# Side-chain swaps in a minibinder against a DUF3168 protein

The target is a DUF3168 domain-containing protein, possibly just one domain of it. Its site consists of a helix, a strand and nearby loops, where acidic side chains surround aromatic and aliphatic ones.

Target sequence: MIQVVEYVNELLWDIADPLGIDVHYEEAVGENIQLPYMVFDLQSDATASKYSEKFTVTVNIWGVSEHFKKLDIASQEIYDAVVNRTVIDPCKSLSIQTDFISRMNLPVDDLEMRCKEVRFSLVKYRTSGHDTK

Starting design, a helical minibinder of 91 residues: SLLGGRTFEDLIALPSAELIRVLHRAVARFQRAAARRRARIGSEARRRAVDAATSRKARRLKRLISRIYIALPFESDDYLRHLQDFRDEIN

Modelled complex:
């Protein structure tokens, strides 16, 4: 679980940092939260196998009217980074497959606020064939 | 550097009280450096450039704090709240 959260956090920060977007895990907390920002969470899928764990990742990207182009760009870059992707990092013993689930604009009562949501699946494979404990 | 050359792995290996002190000093150094740079600026164009660079440094420090937060999920709520407070102070 922690390794998957670290992977998603770094993937989102790689996209967000050049756009000037902050990233939060689970919730944005504080009195001085800066816009735009994205917040992500992971939901573990109960159908995990002996060989893999499956997660649904939900990303919500928040901003006001001056940020709307950035929100669209971030949404698209997340899509591009996760659609039908396989990532293998032997140094971290990490084998991940992601795919896109959905993208939508969430309804917001505030006339100046927008929230774009991106959801994707993430399957983490266990290291090949043997365990250490 | 703000962290005295410590890596991420060095930071998460510290006792919680020591890590909080290290982060507190790093945030204070960042804020003082940002204020000094802004105080030297006489033109609007230079001010915008300094503000952009300051914002990039702020995001890098917030990104580090996010990594630490994620790496230490079983710490007390008080400890985790301190990490979020540092992000708020950087903003």
């Amino acid at each position: 679980m922690i390794q998957v959260v670290e992977y998603v956090n770094e993937l989102l920060w790689d996209i967000a940092d050049p756009l000037g977007i902050d990233v939060h895990y689970e919730e944005a907390v504080g009195e001085n939260i800066q816009l735009p920002y994205m917040v992500f969470d992971l939901q573990s899928d109960a159908t995990a196998s002996k060989y893999s764990e499956k997660f649904t990742v939900t990303v919500n990207i928040w901003g006001v009217s001056e940020h709307f182009k950035k929100l669209d760009i971030a949404s698209q870059e997340i899509y591009d980074a996760v659609v039908n992707r396989t990532v293998i990092d032997p140094c971290k013993s990490l084998s991940i497959q992601t795919d896109f689930i959905s993208r939508m604009n969430l309804p917001v009562d505030d006339l100046e606020m927008r929230c774009k949501e991106v959801r994707f699946s993430l399957v983490k494979y266990r290291t090949s064939g043997h365990d250490t404990k | 550097s703000l962290l005295g050359g410590r890596t991420f792995e060095d930071l998460i290996a510290l006792p919680s009280a020591e890590l909080i002190r290290v982060l507190h000093r790093a945030v204070a150094r960042f804020q003082r450096a940002a204020a000094r740079r802004r105080a030297r600026i006489g033109s609007e164009a230079r001010r915008r450039a300094v503000d952009a660079a300051t914002s990039r440094k702020a995001r890098r420090l917030k990104r580090l704090i996010s990594r630490i937060y994620i790496a230490l999920p079983f710490e007390s709520d008080d400890y985790l709240r301190h990490l979020q407070d540092f992000r708020d102070e950087i903003n």

All structures and outcomes here are predictions from a model, with no experiment behind them. Each variant is made from the best design so far, the current lead, and compared with it.

## R87Y and N91Q

Binder R87, in helix 4, hydrogen-bonds to the backbone of target V23 and rests against target H24. The binder's terminal N91 touches target N32 and Q34.

The variant ranks far worse and is dropped. It has no reliable binding pose, and the effects of the swaps cannot be separated.

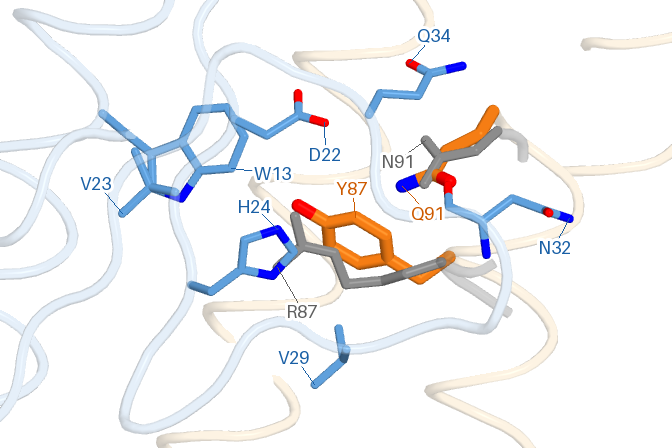
R87Y and N91Q, with old side chains in gray, new ones in orange, and target residues including V23, H24, N32 and Q34 in blue. Each close-up shows one of several predicted models, with close polar atoms joined by dashes; a bond that most other predictions lack is treated as absent in the text.

## K62L, S66Y and F74A

In binder helix 3, K62 forms a salt bridge with target D22, and S66 grazes target N9, W13 and V23. Binder F74 makes no lasting contact.

The calculation strongly disfavors the set, so the starting design remains the current lead. The variant cannot be placed with confidence. A lost charge pair or crowding by tyrosine could be responsible.

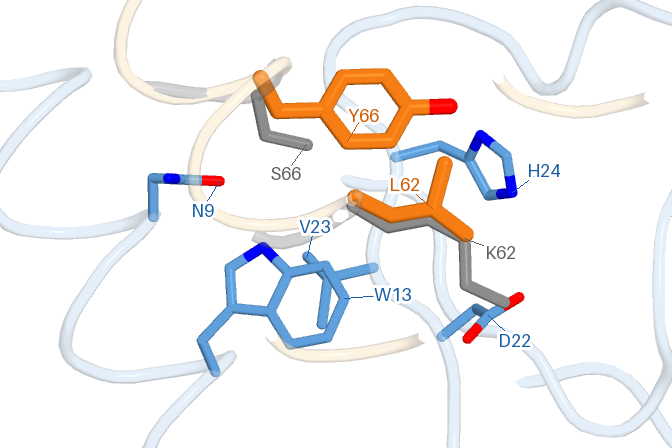
S66Y and K62L, laid onto the earlier design's pose, near target N9, W13, D22 and V23.

## A58V, R59V and D78E

Binder R59, in helix 3, pairs with target D17 and touches G20. Neither its neighbor A58 nor D78 in helix 4 contacts the target steadily.

This variant ranks far better and becomes the current lead. V59 rests against target D17, while V58 and E78 have no steady partners. The pose shifts: binder H24 gains target V29 and G30, while binder R67, I70 and R87 lose contacts with target E10, E6 and V23, respectively. The repositioning may underlie the gain, but no single swap can be credited.

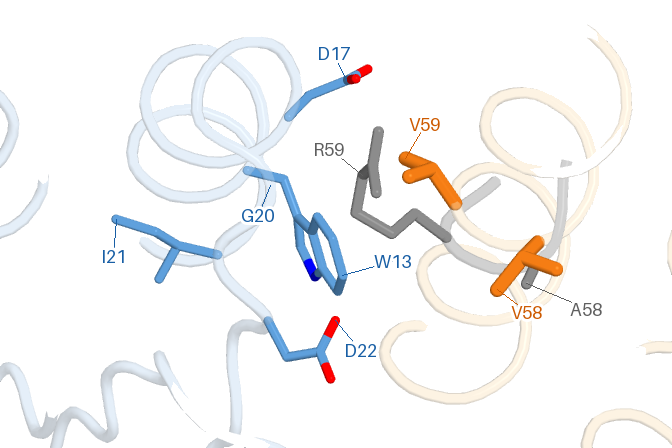
R59V and A58V beside target W13, D17, G20 and D22.

## I20S, A28R and S66F

In binder helix 2, I20 and A28 only brush target V29 and E31, respectively. Binder S66 now sits against target W13, hydrogen-bonding to it and to the V23 backbone.

Predicted affinity decreases sharply, and the swaps are discarded. No dependable pose emerges. Phenylalanine may be too large for the serine's space, although the helix 2 swaps could also contribute.

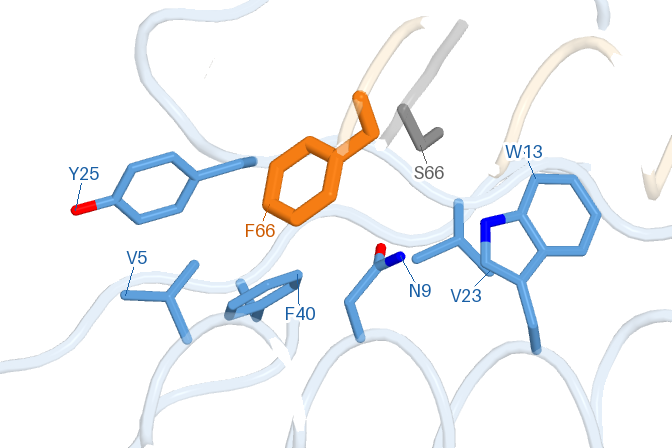
S66F among target N9, W13, V23 and Y25.

## K62F

Binder K62 lies against target W13, forms a salt bridge with D22 and hydrogen-bonds to Q34.

On its own, this swap is strongly disfavored by the calculation, and lysine stays. The model finds no convincing placement. A phenyl ring can supply neither the charge nor the hydrogen bond, which probably explains the loss.

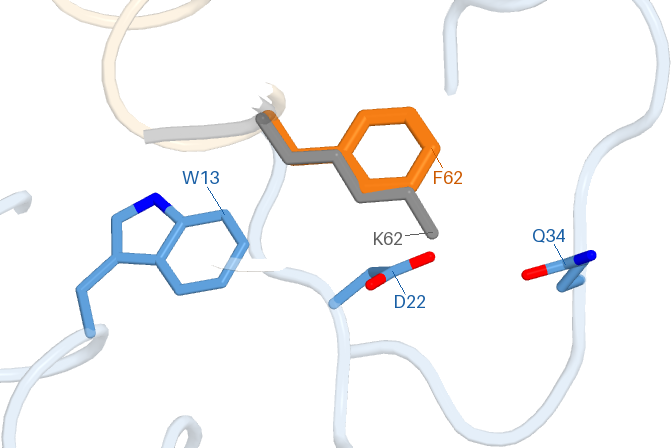
K62F, laid onto the earlier design's pose, with target W13, D22 and Q34.

## R25K, Q31N and S66M

Binder R25 and Q31, in helix 2, lightly touch target E31 and Q34, respectively. S66M replaces the hydroxyl-bearing residue next to target W13 and V23.

The combination ranks far worse and is set aside. Its pose is uncertain. A larger residue at binder position 66 is again a suspect, though again it comes with other swaps.

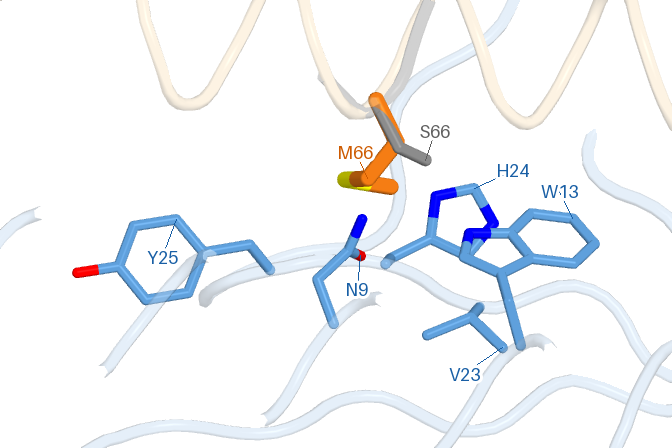
S66M, laid onto the earlier design's pose, near target N9, W13, V23 and Y25.

## Q31E

This swap puts a negative charge on binder position 31, where glutamine grazes target Q34.

A large decrease in predicted affinity follows, and the current lead is unchanged. The glutamate finds no steady partner. Extra negative charge may suit an acidic target poorly, but the contacts do not explain so large an effect.

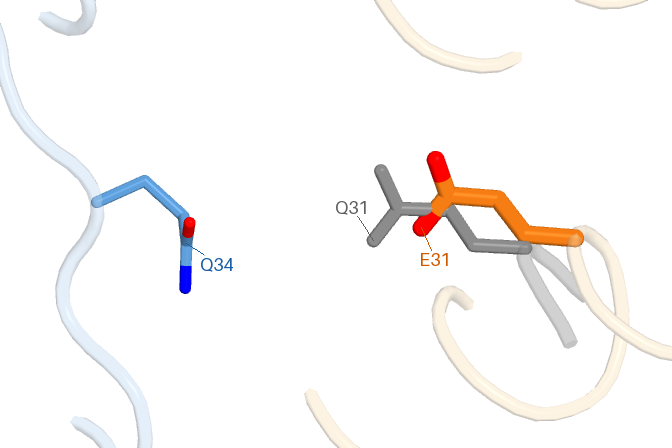
Q31E beside target Q34.

## Q31E and V59R

The same swap near target Q34 now comes with a return to arginine at binder position 59, where valine touches only target D17.

The pair is favored by the calculation and becomes the current lead. R59 forms salt bridges with target D17 and D22, hydrogen-bonds to the D17 and I21 backbones, and lies against G20. Binder E31 merely brushes target Q34.

Since Q31E alone ranks far worse, the gain points to arginine, whose long, cationic side chain suits these carboxylates and backbone carbonyls. The earlier gain with R59V may therefore have come despite the loss of arginine.

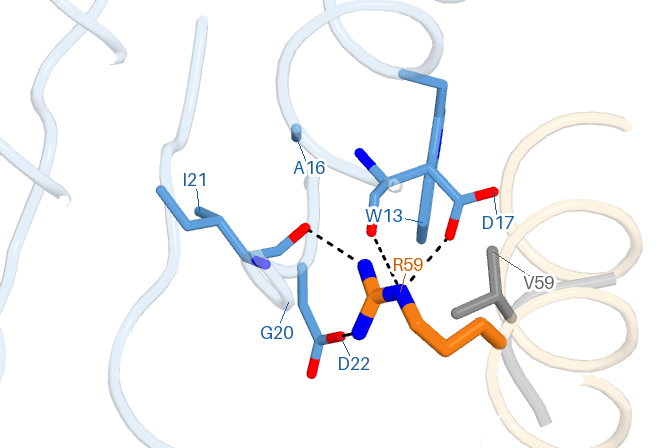
V59R with target D17, G20, I21 and D22.

## P73K

Binder P73, in helix 3, has no steady contact with the target.

Predicted affinity increases, and the swap joins the current lead. K73 lies along target Y25 and pairs with E26, while neighboring binder F74 gains contact with target V5 and Y25. The benefit could come from lysine's own contacts or from releasing proline's constraint on the backbone.

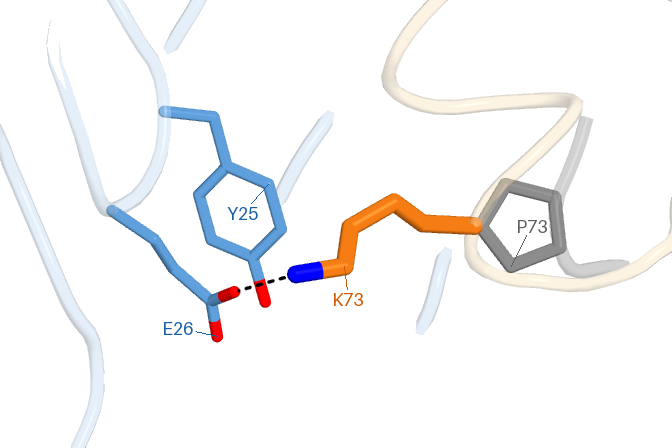
P73K beside target Y25 and E26.

## R59Q, S66W and Y69K

Along binder helix 3, R59 bridges target D17 and D22, and S66 hydrogen-bonds to target N9 and W13. Binder Y69 rests against target Y25 and V29 and hydrogen-bonds to E27.

The variant ranks worse and is not kept. Q59 makes only glancing contacts, and K69 has no steady ones. W66 reaches target V23, H24 and Y25, so a large residue can fit here, but binder H24 and I70 lose some packing. The new contacts apparently fail to offset the losses.

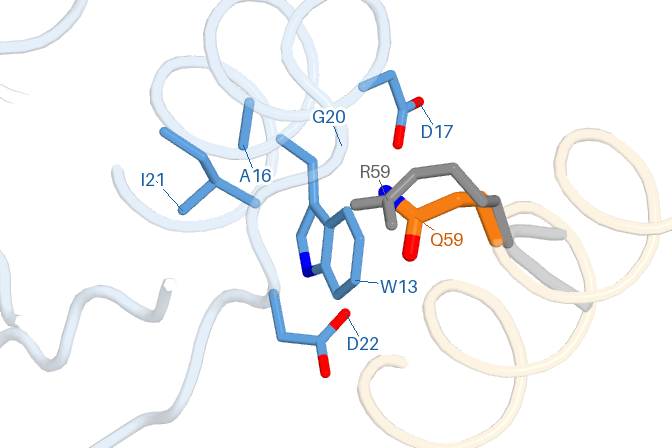
R59Q near target D17, G20, I21 and D22.

## R63A, Y69M and I70Y

Binder R63, in helix 3, pairs with target E10 and D14 and leans on W13. Binder Y69 and I70 both touch target Y25, with I70 also meeting target V5 and N9.

These swaps are heavily disfavored by the calculation and are dropped. No trustworthy pose remains, plausibly because charge pairing and nonpolar fit are disturbed together.

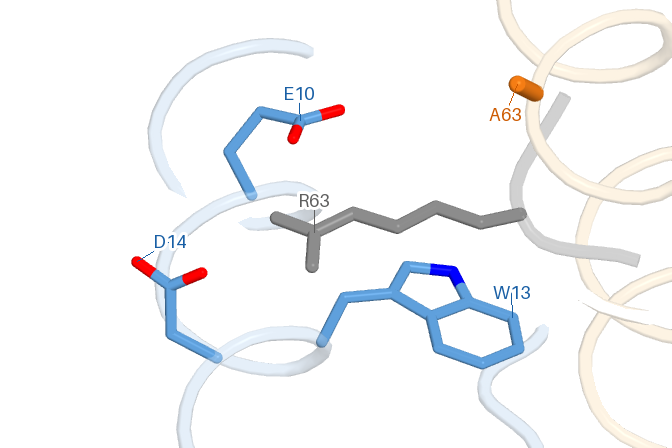
R63A, laid onto the earlier design's pose, with target E10, W13 and D14.

## I20L and R25Y

Binder I20 grazes target V29, and in the current lead binder R25 forms a salt bridge with target E31.

The ranking is about the same, so the current lead stands. Neither new residue holds a contact, while binder R63 gains a salt bridge with target D17. The bridge to target E31 seems dispensable, or its loss is compensated.

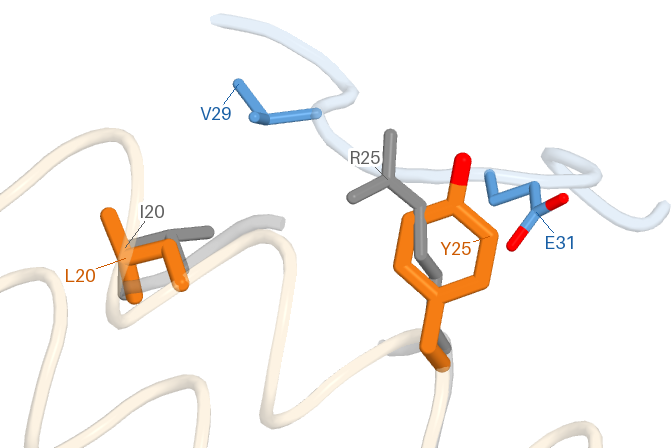
R25Y and I20L near target V29 and E31.

## H24K

Binder H24, in helix 2, sits against target loop residues V29 and G30 and hydrogen-bonds to the V29 backbone.

Predicted affinity is essentially unchanged, and histidine is retained. Lysine keeps the hydrogen bond but loses the packing, suggesting that the ring's fit against this loop adds little.

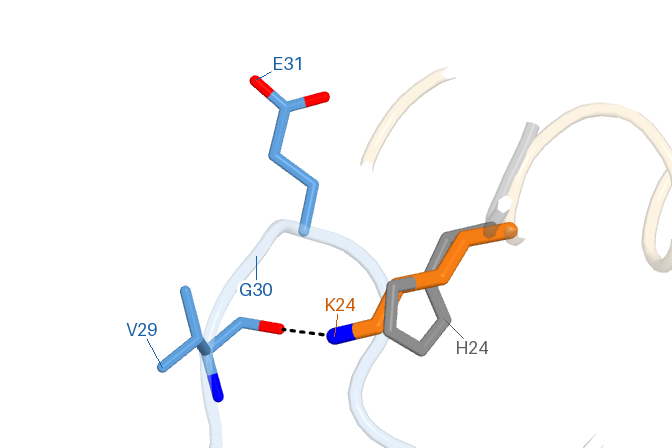
H24K beside target V29, G30 and E31.

## E31S and K73N

Binder E31 lightly touches target Q34, while binder K73 engages target Y25 and E26.

The calculation shows no clear preference, and the current lead stays. S31 has no steady partner, and N73 only brushes target Y25. Losing the salt bridge at so little cost suggests that P73K helps mainly by removing proline.

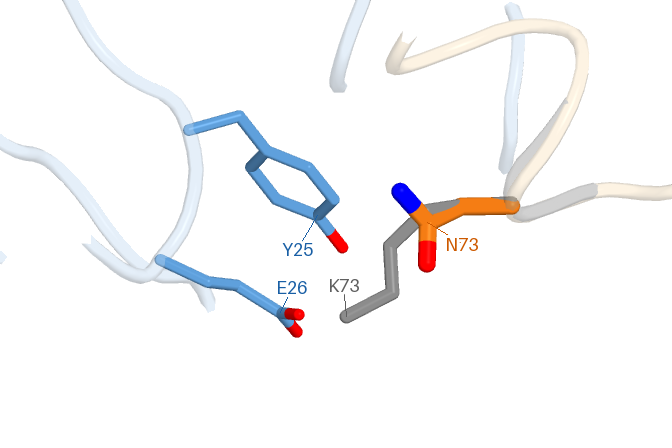
K73N with target Y25 and E26.

## S16P, R56A and K73G

Binder S16 in helix 2 and R56 in helix 3 have no lasting target contacts. K73G removes the side chain that reaches target Y25 and E26.

This variant ranks about level with the current lead and is not adopted. None of the new residues holds a contact. That even glycine serves at position 73 supports the proline explanation.

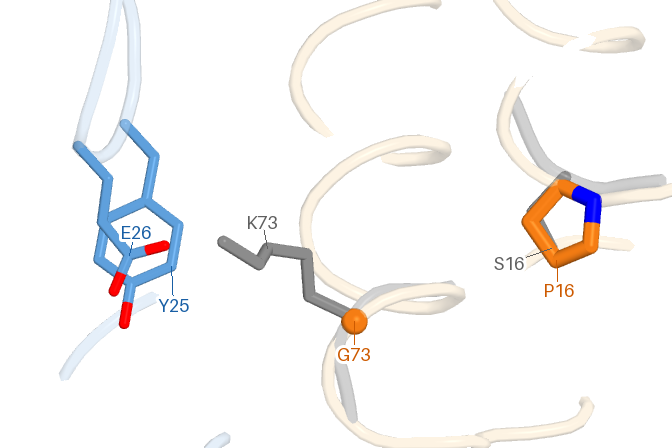
K73G and S16P, shown with target Y25 and E26.

## R59Y and R63L

Between them, these binder arginines pair with target E10, D14, D17 and D22.

Predicted affinity decreases, so both arginines stay. Y59 and L63 each touch target W13, and Y59 also meets target D17, but the salt bridges are gone. Neutral packing appears to be a poor substitute for charge pairing on this acidic patch.

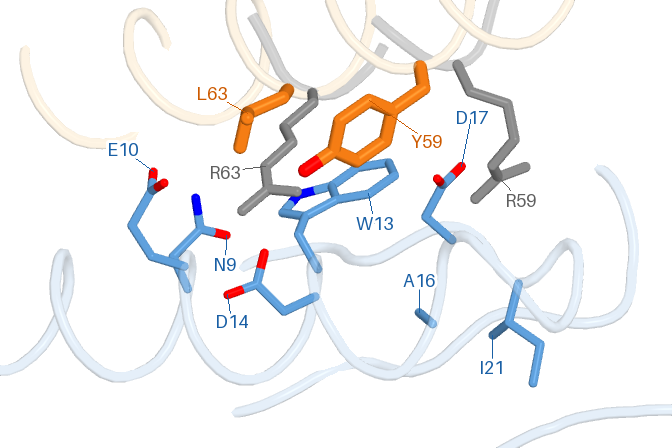
R59Y and R63L near target E10, W13, D14 and D17.

## R25I, I70M and K73R

Binder R25 pairs with target E31, and binder I70 nestles among target V5, N9 and Y25. Binder K73 contacts target Y25 and E26.

The set is disfavored by the calculation and discarded. I25 touches target E31 without a charge pair, and R73 keeps the bridge to target E26 but leaves Y25. M70 retains isoleucine's partners and adds target E6. Because positions 25 and 73 tolerate other swaps, the flexible methionine is a possible cause, though the contacts do not settle it.

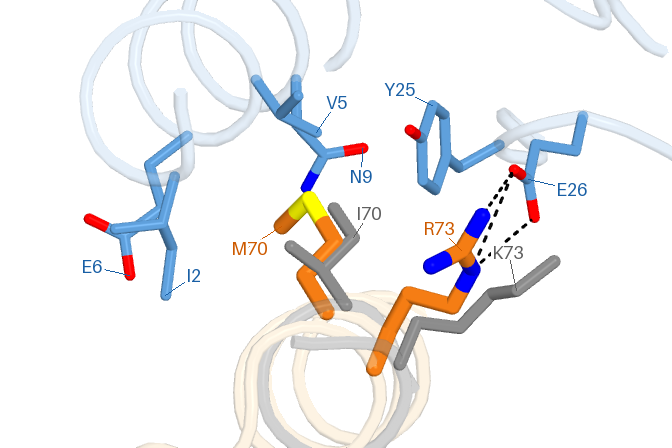
I70M and K73R among target V5, E6, N9, Y25 and E26.

## H24E

Glutamate replaces the binder histidine that rests on target V29 and G30 and hydrogen-bonds to the loop backbone.

The ranking hardly moves, and the swap is not kept. E24 only skims those residues, so the hydrogen bond also appears dispensable.

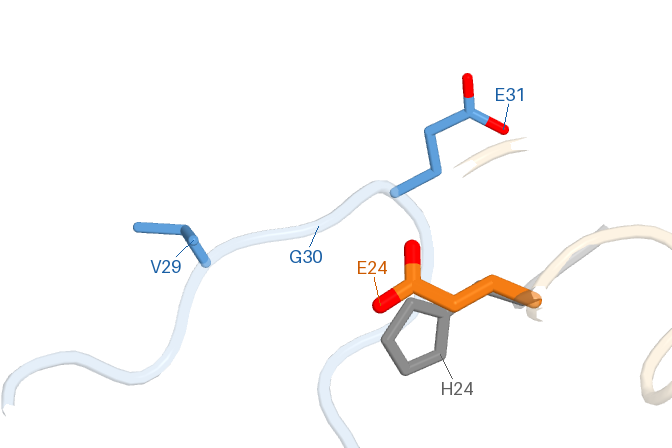
H24E beside target V29, G30 and E31.

## The final design and what the target wants

The best design overall is the lead produced by P73K. It carries Q31E, A58V, P73K and D78E, ranks far better than the start and has a confidently predicted interface.

Final sequence: SLLGGRTFEDLIALPSAELIRVLHRAVARFERAAARRRARIGSEARRRAVDAATSRKVRRLKRLISRIYIALKFESDEYLRHLQDFRDEIN

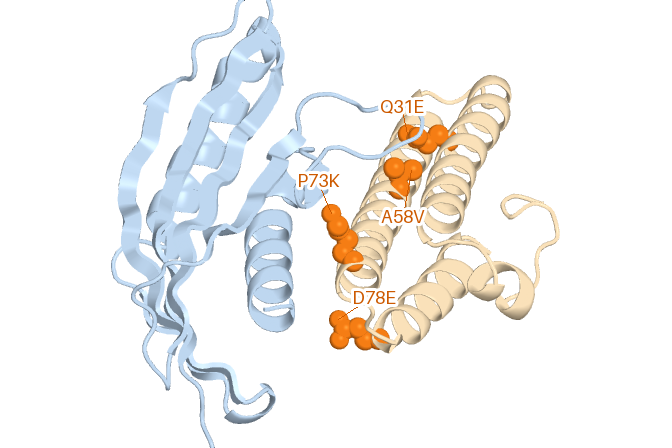
The whole final complex, with the target in pale blue, the binder in pale orange and side chains that differ from the start as orange spheres.

The predictions favor an interface carried by binder helix 3, with long, positive side chains facing the acids around target W13. Binder R59 pairs with target D17 and D22, K62 with target D22, and R63 with target E10 and D14. The evidence is most direct for positions 59 and 62.

Further along the binder, the favored pattern is a small, polar S66 against target N9 and W13, followed by aromatic Y69, branched I70 and aromatic F74 around target Y25. These preferences are less certain because they rest on combined swaps. Position 73 accepts lysine, asparagine or glycine, and helix 2 positions 24 and 25 appear permissive.

The predictions argue against proline at 73, bulky residues at 66 and neutral replacements for the basic cluster. Added acids also call for caution: Q31E alone is strongly disfavored, and binder E78 sits near the like charge of target E6, even though both appear in the final design.